# Shaping an antibody against a Micromonospora PE family protein

The target, a PE family protein from Micromonospora: MTEQSVLANLGQFEWDSTESVSYEVAIEAVSQAVAAITPLIATARQQDNDAAVAELINLRKQCIAARNELRPTDHQAIADATQHYRNLAEQLGRRAA

The starting antibody Fv: VH: QVQLVQSGAEVKKPGASVKVSCKASGYTFTKNYINWMRQAPGQGLEWMGWINPNSGATTYADKFQGRVTFTLDTSISTAYMELSRLRSDDTAVYYCAREVSPVLAFFDYWGQGTLVTVSS VL: DVVMTQSPLSLPVTLGQPASISCRSSQSFLHGNGNAQIHWYLQKPGQSPQLLIYLVFALYSGVPDRFSGSGSGTDFTLKISRVEAEDVGVYYCMQYQKEPATFGQGTKLEIK

The two are predicted to dock like this:
């Protein structure tokens, strides 16, 4: 194995590893937002708030769709998703009461 | 089908009061806050406050505190906004709107608006 | 009070072309959230406002997916991928993270 070949492989491994970690962080952020929505749906059902139930289900559906569409190679979408869904999960957690 | 239907246009003199009604249908009236907004001619939207139809609790924007009162008649699913000591700069279209929930603090259905004109 | 500043205030667009509307808040929402209660409404000519987007990016039920929202901190954007005739009207951003709820001054979208 030549020094040039080792350096090329190392760079490839580093890029793939960084990309995989960033992707998994974004997926987890969306998953946390989804998890925060589910008990809010239950609360809205207990309160007979049909408007809130319908729109929280819609929000959860959109979060799940966004998670399913996320690609490991789309770095801007990963950064955007991580920021957006962490913020969403935090906002929903603060307003759960 | 959710609907908010407001009372008709009004013309008032300075110093008078106006009471705008907002009748809700198509949902359980007590489950959602009612917010009030206004829009002066050619201007943007201004929030006035809300009422919780379940408890009767209210919040008024500081600008309107002491001049506005939100009330309810839950037997006919109706909210009211009364604005007193009217001035010419109170001329506006007044809207009621349903707030979905405290967690989703947006207004999904709006009344058609009520024009209140204040002129001498 | 949080001041919401929209730009542009007037937006003439050719049918089928994209449009972008900016909304900037006078206070940062980065203190623990970028997805504050930031919502977008359309007021079509002669009508009441209607909700398009809530919580920065979520589409309200029944709103077509050519509408999208993004942003964080102080800067928020509504985009239309392809403008249609029915999109004409005044667009308002609203914040409800802090009372009083406040609206941007509006962006009038017109077909040129």
């Amino acid at each position: 194995m030549t020094e040039q070949s080792v350096l090329a492989n190392l760079g490839q491994f580093e890029w793939d590893s960084t990309e995989s970690v960033s992707y998994e962080v974004a997926i987890e952020a969306v998953s946390q937002a989804v998890a925060a929505i589910t008990p809010l749906i239950a609360t809205a059902r207990q309160q007979d708030n049909d408007a809130a139930v319908a729109e929280l289900i819609n929000l959860r559906k959109q979060c799940i769709a966004a998670r399913n569409e996320l690609r490991p190679t789309d770095h801007q979408a990963i950064a955007d998703a991580t920021q957006h869904y962490r913020n969403l999960a935090e906002q929903l957690g603060r307003r759960a009461a | 089908q959710v609907q908010l239907v407001q009372s008709g246009a009004e013309v008032k003199k300075p110093g008078a009061s106006v009471k705008v009604s907002c009748k809700a249908s198509g949902y359980t009236f007590t489950k959602n806050y009612i917010n009030w907004m206004r829009q002066a001619p050619g201007q943007g939207l201004e929030w006035m406050g809300w009422i919780n139809p379940n408890s009767g609790a209210t919040t008024y924007a500081d600008k309107f505190q002491g001049r506005v009162t939100f009330t309810l008649d839950t037997s006919i699913s109706t909210a009211y906004m009364e604005l007193s000591r009217l001035r010419s700069d109170d001329t506006a279209v007044y809207y009621c709107a349903r707030e979905v929930s405290p967690v989703l603090a947006f207004f999904d259905y709006w009344g058609q608006g009520t024009l209140v004109t204040v002129s001498s | 009070d949080v001041v919401m500043t929209q730009s542009p205030l007037s937006l003439p667009v050719t049918l089928g072309q994209p449009a972008s509307i900016s909304c900037r808040s006078s206070q940062s929402f980065l203190h623990g959230n970028g997805n504050a209660q930031i919502h977008w409404y359309l007021q079509k000519p002669g009508q009441s406002p209607q909700l398009l987007i809530y919580l920065v990016f979520a589409l309200y039920s029944g709103v077509p997916d050519r509408f999208s929202g993004s942003g964080s901190g102080t800067d928020f954007t509504l985009k239309i991928s392809r403008v249609e005739a029915e999109d004409v009207g005044v667009y308002y951003c609203m914040q409800y993270q802090k009372e009083p709820a406040t609206f941007g001054q509006g962006t009038k979208l017109e077909i040129k």

The site is mostly helical, with one stretch running from L40 to C63, including a loop at D48 and N49, and another from Q83 to R95. Target residues have no prefix, while H: and L: mark the antibody's heavy and light chains, each numbered sequentially. All structures and binding outcomes here are computed, not measured. Each variant is made from, and compared with, the best design so far, called the working design.

## Around E55 and R95

What happens with H:L104->Y and L:Q97->D? The leucine rests against E55 and L56, while the glutamine grazes Q91 and R95.

Prediction: The variant ranks worse, and the starting design stays. The antibody sits differently, with L:D97 hydrogen-bonding to H84 and Q91 and H:Y104 only brushing Q62. The larger ring may not fit the leucine's place.

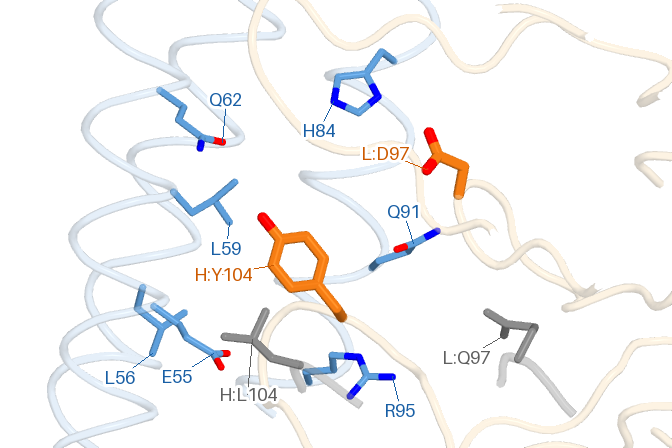
H:L104->Y and L:Q97->D near E55, L56, H84 and Q91, with old side chains gray, new ones orange and target residues blue. Throughout, dashed lines are the polar contacts of just the one model drawn; a bond that most other predictions lack is treated as absent in the text.

How do L:G32->R and L:Y54->I fare? The glycine skims E90 and R94. The framework tyrosine lies against E55 and L59 and hydrogen-bonds to E55's side chain and backbone.

Prediction: This is a far poorer predicted binder, with no reliable placement on the target. Isoleucine lacks the hydrogen-bonding hydroxyl, though the bulky arginine may also be responsible.

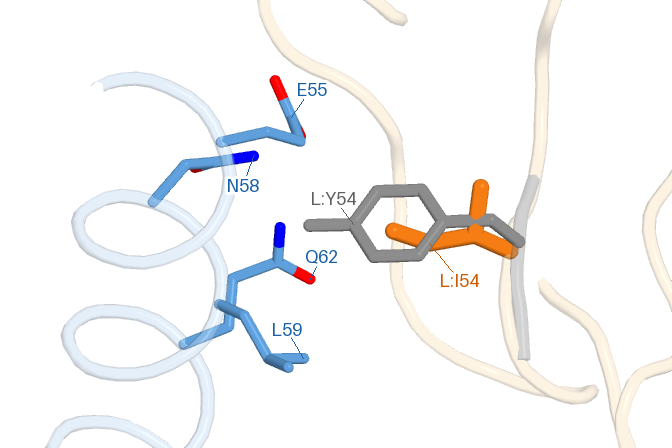
L:Y54->I, overlaid on the earlier pose, beside E55 and L59.

What about L:H31->Y with L:Q37->Y? The histidine has no consistent target contact, and the glutamine leans on R95.

Prediction: The pair is expected to help greatly and enters the working design. L:Y37 lies against both Q91 and R95, and nearby L:N33 gains a hydrogen bond to E90. L:Y31 makes no lasting contact, so the likelier contributor is L:Y37, whose flat ring suits long side chains, but neither mutation is tested alone.

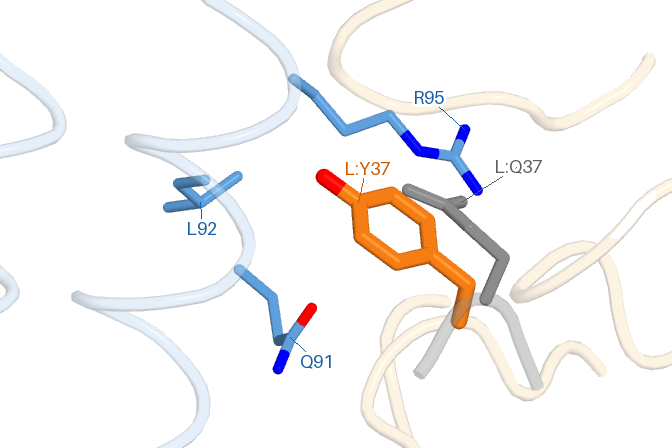
L:Q37->Y with Q91, L92 and R95.

## The light-chain loops and the two helical stretches

What follows from H:R98->L and L:N33->Q? The arginine just reaches A51. The asparagine sits against N87, bonds to it through its backbone, and hydrogen-bonds to E90.

Prediction: The variant ranks far worse. H:L98 has no stable contact, and L:Q33 makes only a backbone hydrogen bond to Q91. Either mutation may unsettle its loop.

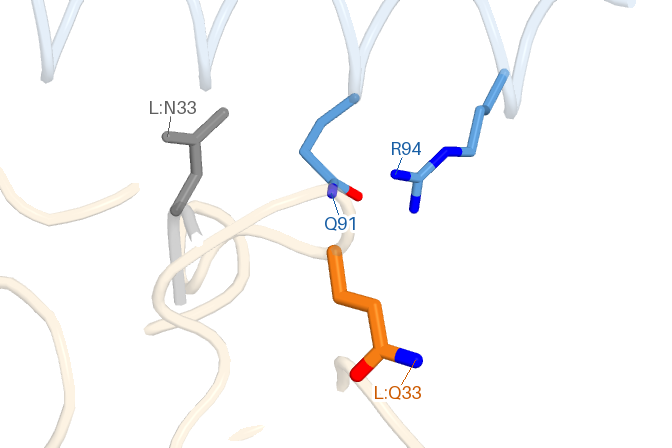
L:N33->Q near Q91 and R94, with the old binder overlaid on the new pose.

What do L:A36->L and L:F57->W do? The alanine meets Q91, and the phenylalanine nestles among L59, H84, Y85 and L88.

Prediction: They are predicted to boost binding, and both are carried forward. L:L36 covers L88 and Q91, while L:W57 spans L59, Q62, C63, H84 and Y85 and hydrogen-bonds to H84. Together the larger side chains probably bury more nonpolar surface, outweighing the loss of L:N33's bond to E90.

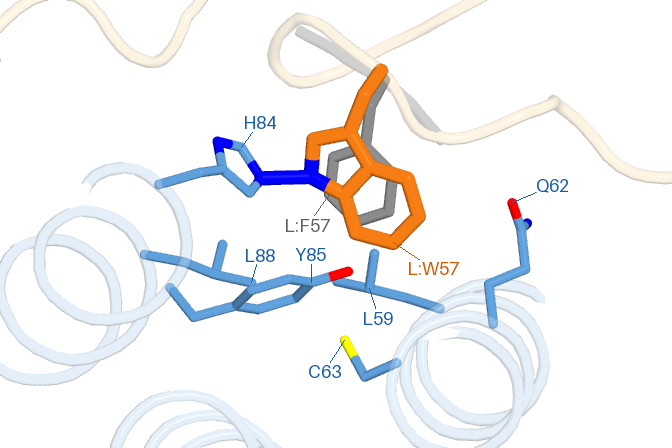
L:F57->W among L59, Q62, C63, H84, Y85 and L88.

How does the design respond to L:Y54->K and L:L59->S? The tyrosine holds E55 and L59, and the leucine's backbone hydrogen-bonds to N58 and Q62.

Prediction: Modelled binding falls sharply, and no dependable pose emerges. Lysine could in principle pair with E55, but its charge apparently cannot make up for what the two mutations remove.

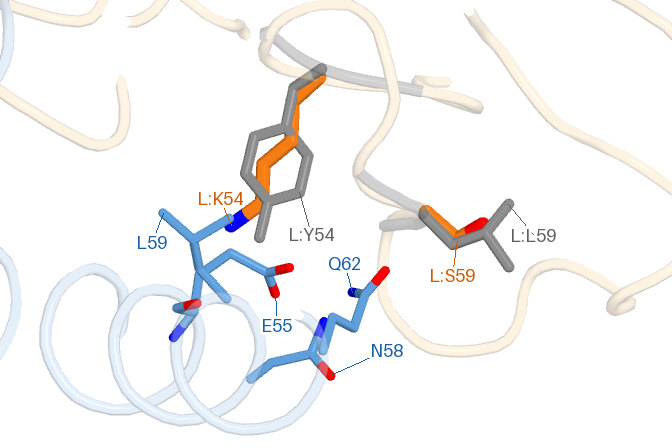
L:Y54->K and L:L59->S, overlaid on the earlier pose, near E55, N58, L59 and Q62.

## From the Q47 loop across to R95

Do H:K31->T and L:N33->T matter? The lysine touches D48 and hydrogen-bonds to Q47's backbone, while the asparagine's backbone bonds to N87.

Prediction: The ranking is about level, and the working design stays. H:T31 contacts N49 instead, and L:T33 adds a hydrogen bond to N87 and packing against N87 and E90. These positions may be tolerant, or a gain may cancel a loss.

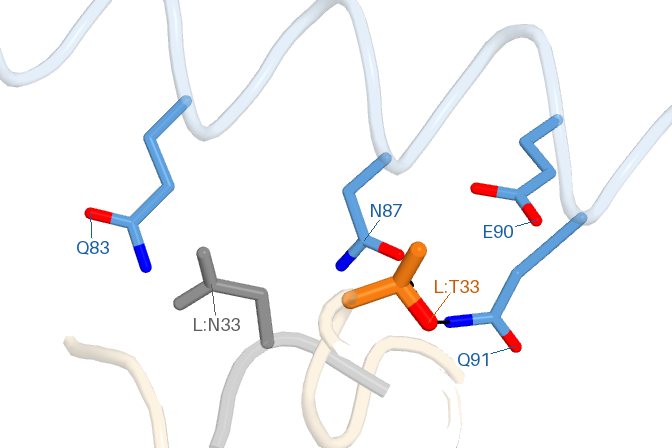
L:N33->T beside N87 and E90.

What comes of H:V103->T and L:Y54->L? The valine brushes L40, L92 and R95, and the tyrosine bonds twice to E55.

Prediction: The result is a poorer predicted binder. H:T103 keeps similar light contacts, but L:L54 loses hold of the target, and L:S61's hydrogen bonds to E55 and N58 disappear. The disrupted polar network is the likely cost.

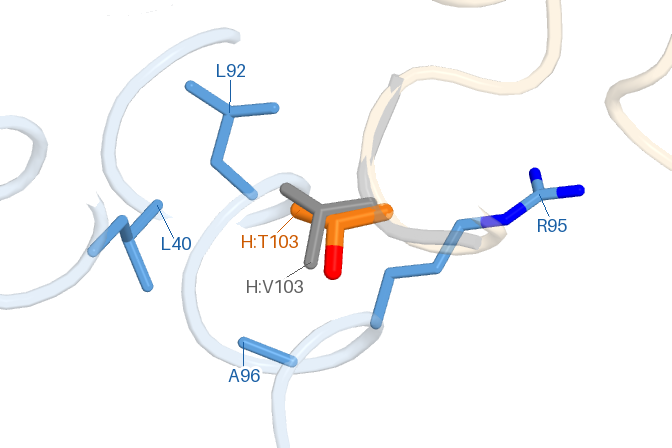
H:V103->T with L40, L92, R95 and A96.

What if H:K31->L accompanies L:Y37->Q? The lysine engages Q47 and D48, and the tyrosine lies against R95.

Prediction: This is expected to hurt badly. H:L31 still meets D48 but loses the Q47 bond, L:Q37 scarcely reaches R95, and L:Q97 no longer bonds to Q91. Since an earlier variant tolerates losing H:K31, the missing ring is the stronger suspect.

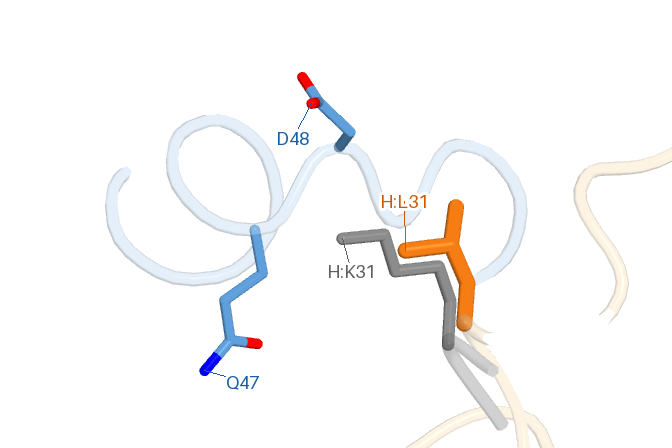
H:K31->L beside Q47 and D48.

## Along the helix from H84 to R95

How do L:Y37->M and L:L59->H compare with the working design? The tyrosine contacts R95, and the leucine's backbone bonds to N58 and Q62.

Prediction: They rank far worse. L:M37 touches Q91 and R95, and L:H59 keeps both backbone bonds. Hydrogen bonds from L:G34 to Q91 and L:S61 to N58 vanish, but the contacts hardly explain so large a drop.

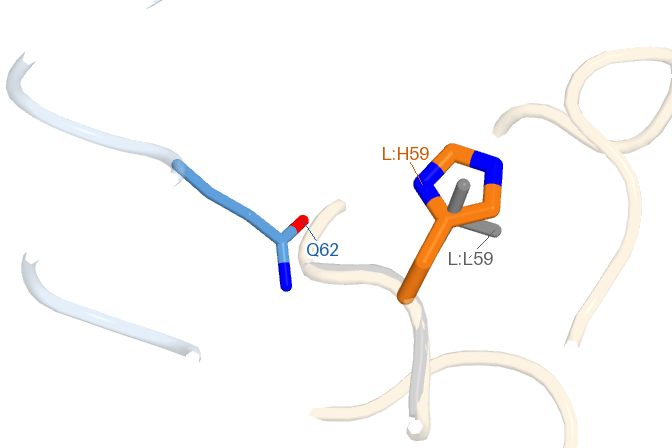
L:L59->H next to Q62.

What is the effect of L:Y37->E and L:Q97->S? The tyrosine rests on R95, and the glutamine hydrogen-bonds to Q91.

Prediction: They are predicted to diminish binding greatly. L:E37 forms a salt bridge with R95, but L:S97, L:G34 and L:L36 all lose contacts with Q91, and L:L36 also leaves L88. One charge pair seems a poor trade for that network.

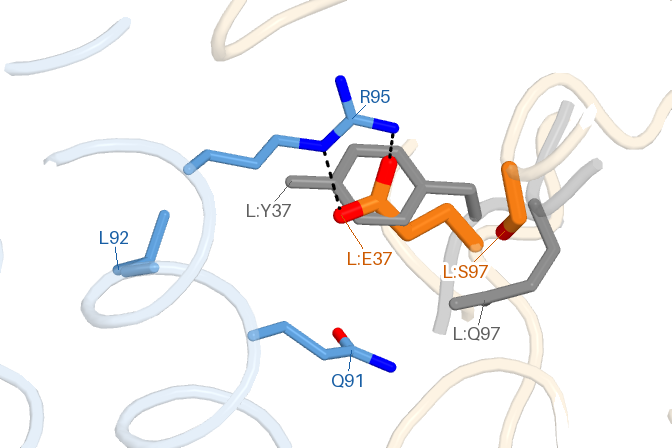
L:Y37->E and L:Q97->S with Q91, L92 and R95.

And L:L36->D with L:Q97->H? The leucine covers L88 and Q91, and the glutamine bonds to Q91.

Prediction: The variant is a much poorer predicted binder. L:D36 only grazes N87 and Q91, and L:H97 makes no hydrogen bond. A carboxylate probably suits nonpolar L88 badly, and the lost bond may add to the cost.

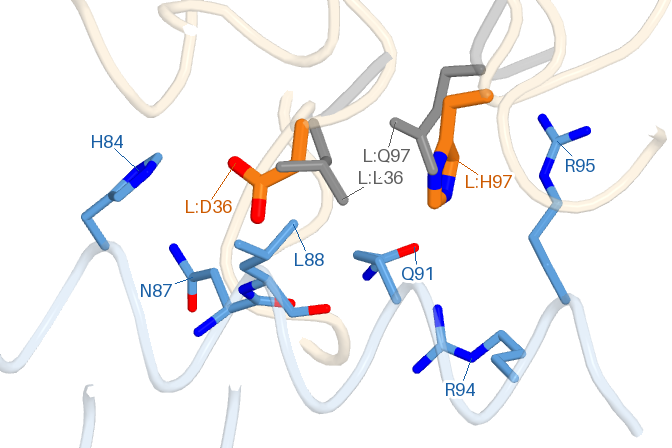
L:L36->D and L:Q97->H near N87, L88, Q91 and R95.

## The heavy-chain loops

Where do H:S101->F and H:L104->I lead? The serine skims N49 and A52, and the leucine presses against E55 and L56.

Prediction: The ranking drops steeply. H:F101 gains packing with A52 and L56, but H:I104 keeps only L56, and H:P102 loses its backbone bond to R95. Added bulk or altered branching may distort CDR-H3.

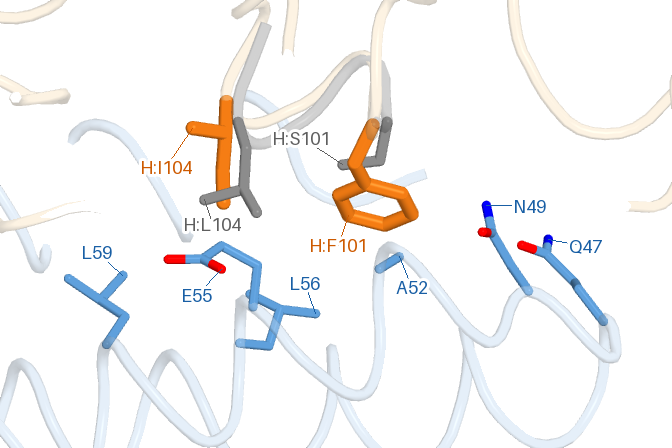
H:S101->F and H:L104->I near A52, E55 and L56.

What does H:K31->Y do alongside L:Y37->Q? The lysine contacts Q47 and D48, and the light-chain tyrosine meets R95.

Prediction: The pair ranks far worse. H:Y31 lies against Q47 and D48 without a hydrogen bond, H:N32 loses its bond to N49, and L:Q37 only brushes R95. A second large drop with this glutamine suggests that the ring at L:37 matters.

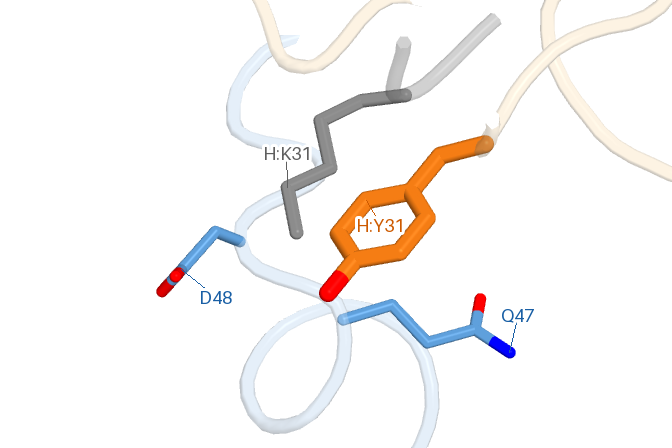
H:K31->Y beside Q47 and D48.

## CDR-L2 and its neighbours

How do H:S101->L and L:W57->T turn out? The serine lightly touches N49 and A52, while the tryptophan links L59, Q62 and C63 with H84 and Y85.

Prediction: They are expected to hurt severely, and the complex cannot be modelled with confidence. Threonine is probably too small to span the two stretches, though a larger residue at H:101 may also interfere.

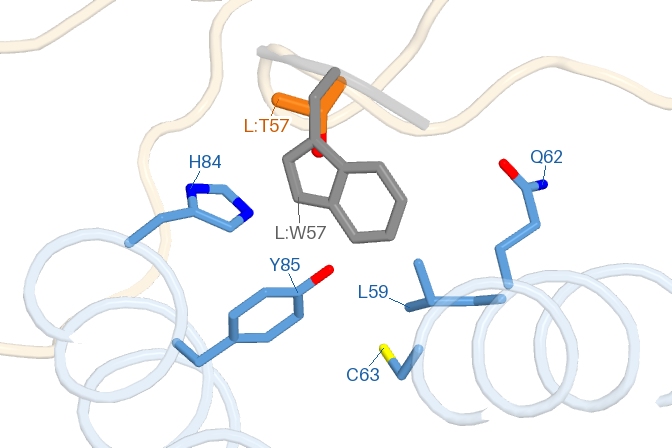
L:W57->T, overlaid on the earlier pose, among L59, Q62, C63, H84 and Y85.

What results from L:Y54->T and L:L55->Y? The tyrosine engages E55 and L59, and the leucine grazes L59, H84 and L88.

Prediction: Computed binding is far poorer, with no trustworthy pose. Threonine's hydroxyl probably falls short of E55, and the new ring next door may crowd the interface.

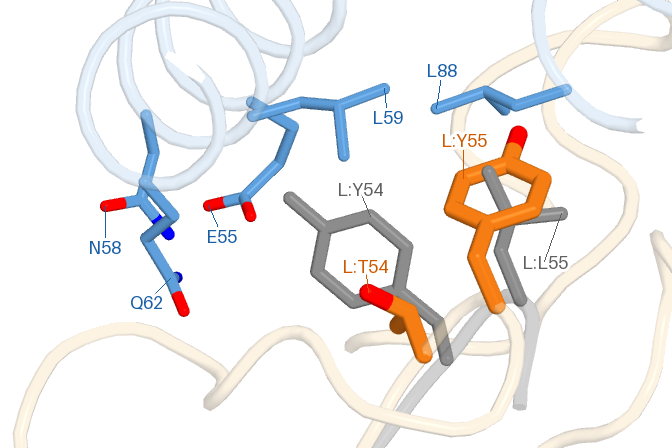
L:Y54->T and L:L55->Y near E55, L59 and L88.

What about L:Y37->N and L:W57->F? The tyrosine leans on R95, and the tryptophan bridges both helical stretches and bonds to H84.

Prediction: The variant ranks far worse. L:N37 hardly reaches R95, and L:F57 packs only against Y85. Both smaller side chains likely leave useful surface uncovered.

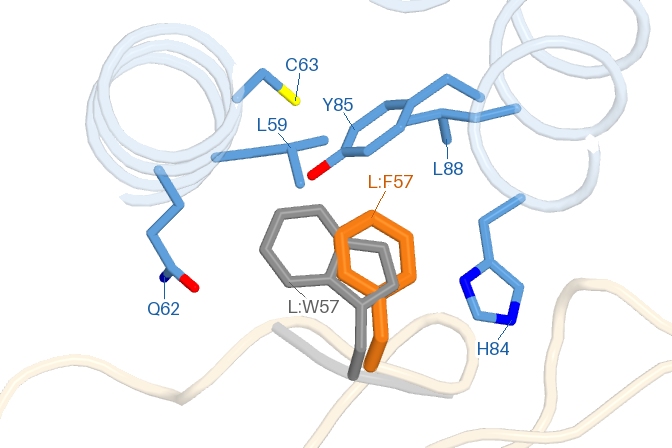
L:W57->F with L59, H84, Y85 and L88.

## The whole interface

The best design carries L:H31->Y, L:A36->L, L:Q37->Y and L:F57->W, and is a far better predicted binder than the start.

Its sequence: VH: QVQLVQSGAEVKKPGASVKVSCKASGYTFTKNYINWMRQAPGQGLEWMGWINPNSGATTYADKFQGRVTFTLDTSISTAYMELSRLRSDDTAVYYCAREVSPVLAFFDYWGQGTLVTVSS VL: DVVMTQSPLSLPVTLGQPASISCRSSQSFLYGNGNLYIHWYLQKPGQSPQLLIYLVWALYSGVPDRFSGSGSGTDFTLKISRVEAEDVGVYYCMQYQKEPATFGQGTKLEIK

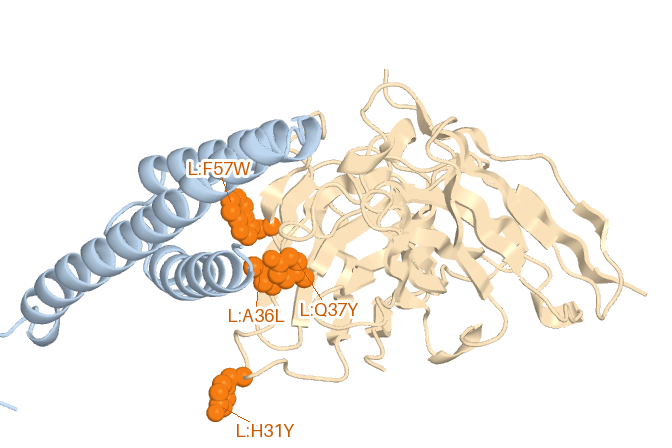
The final complex, with the target pale blue, the binder pale orange and side chains that differ from the start as orange spheres.

What does this target want from a binder? Because mutations come in pairs, single-position preferences are inferences. The predictions favor three light-chain aromatics: L:Y54 to hydrogen-bond with E55, L:W57 to bridge the L59 and H84 regions, and L:Y37 to lie against R95. They also favor a nonpolar L:L36 over L88 and the amide of L:Q97 at Q91. On the heavy chain, they favor keeping H:S101 small and H:L104 against E55 and L56.

The predictions argue against shrinking those aromatics, placing a charge beside L88, or adding bulk to CDR-H3. Even beside charged E55 and R95, they favor the designs with tyrosine over those offering an opposite charge.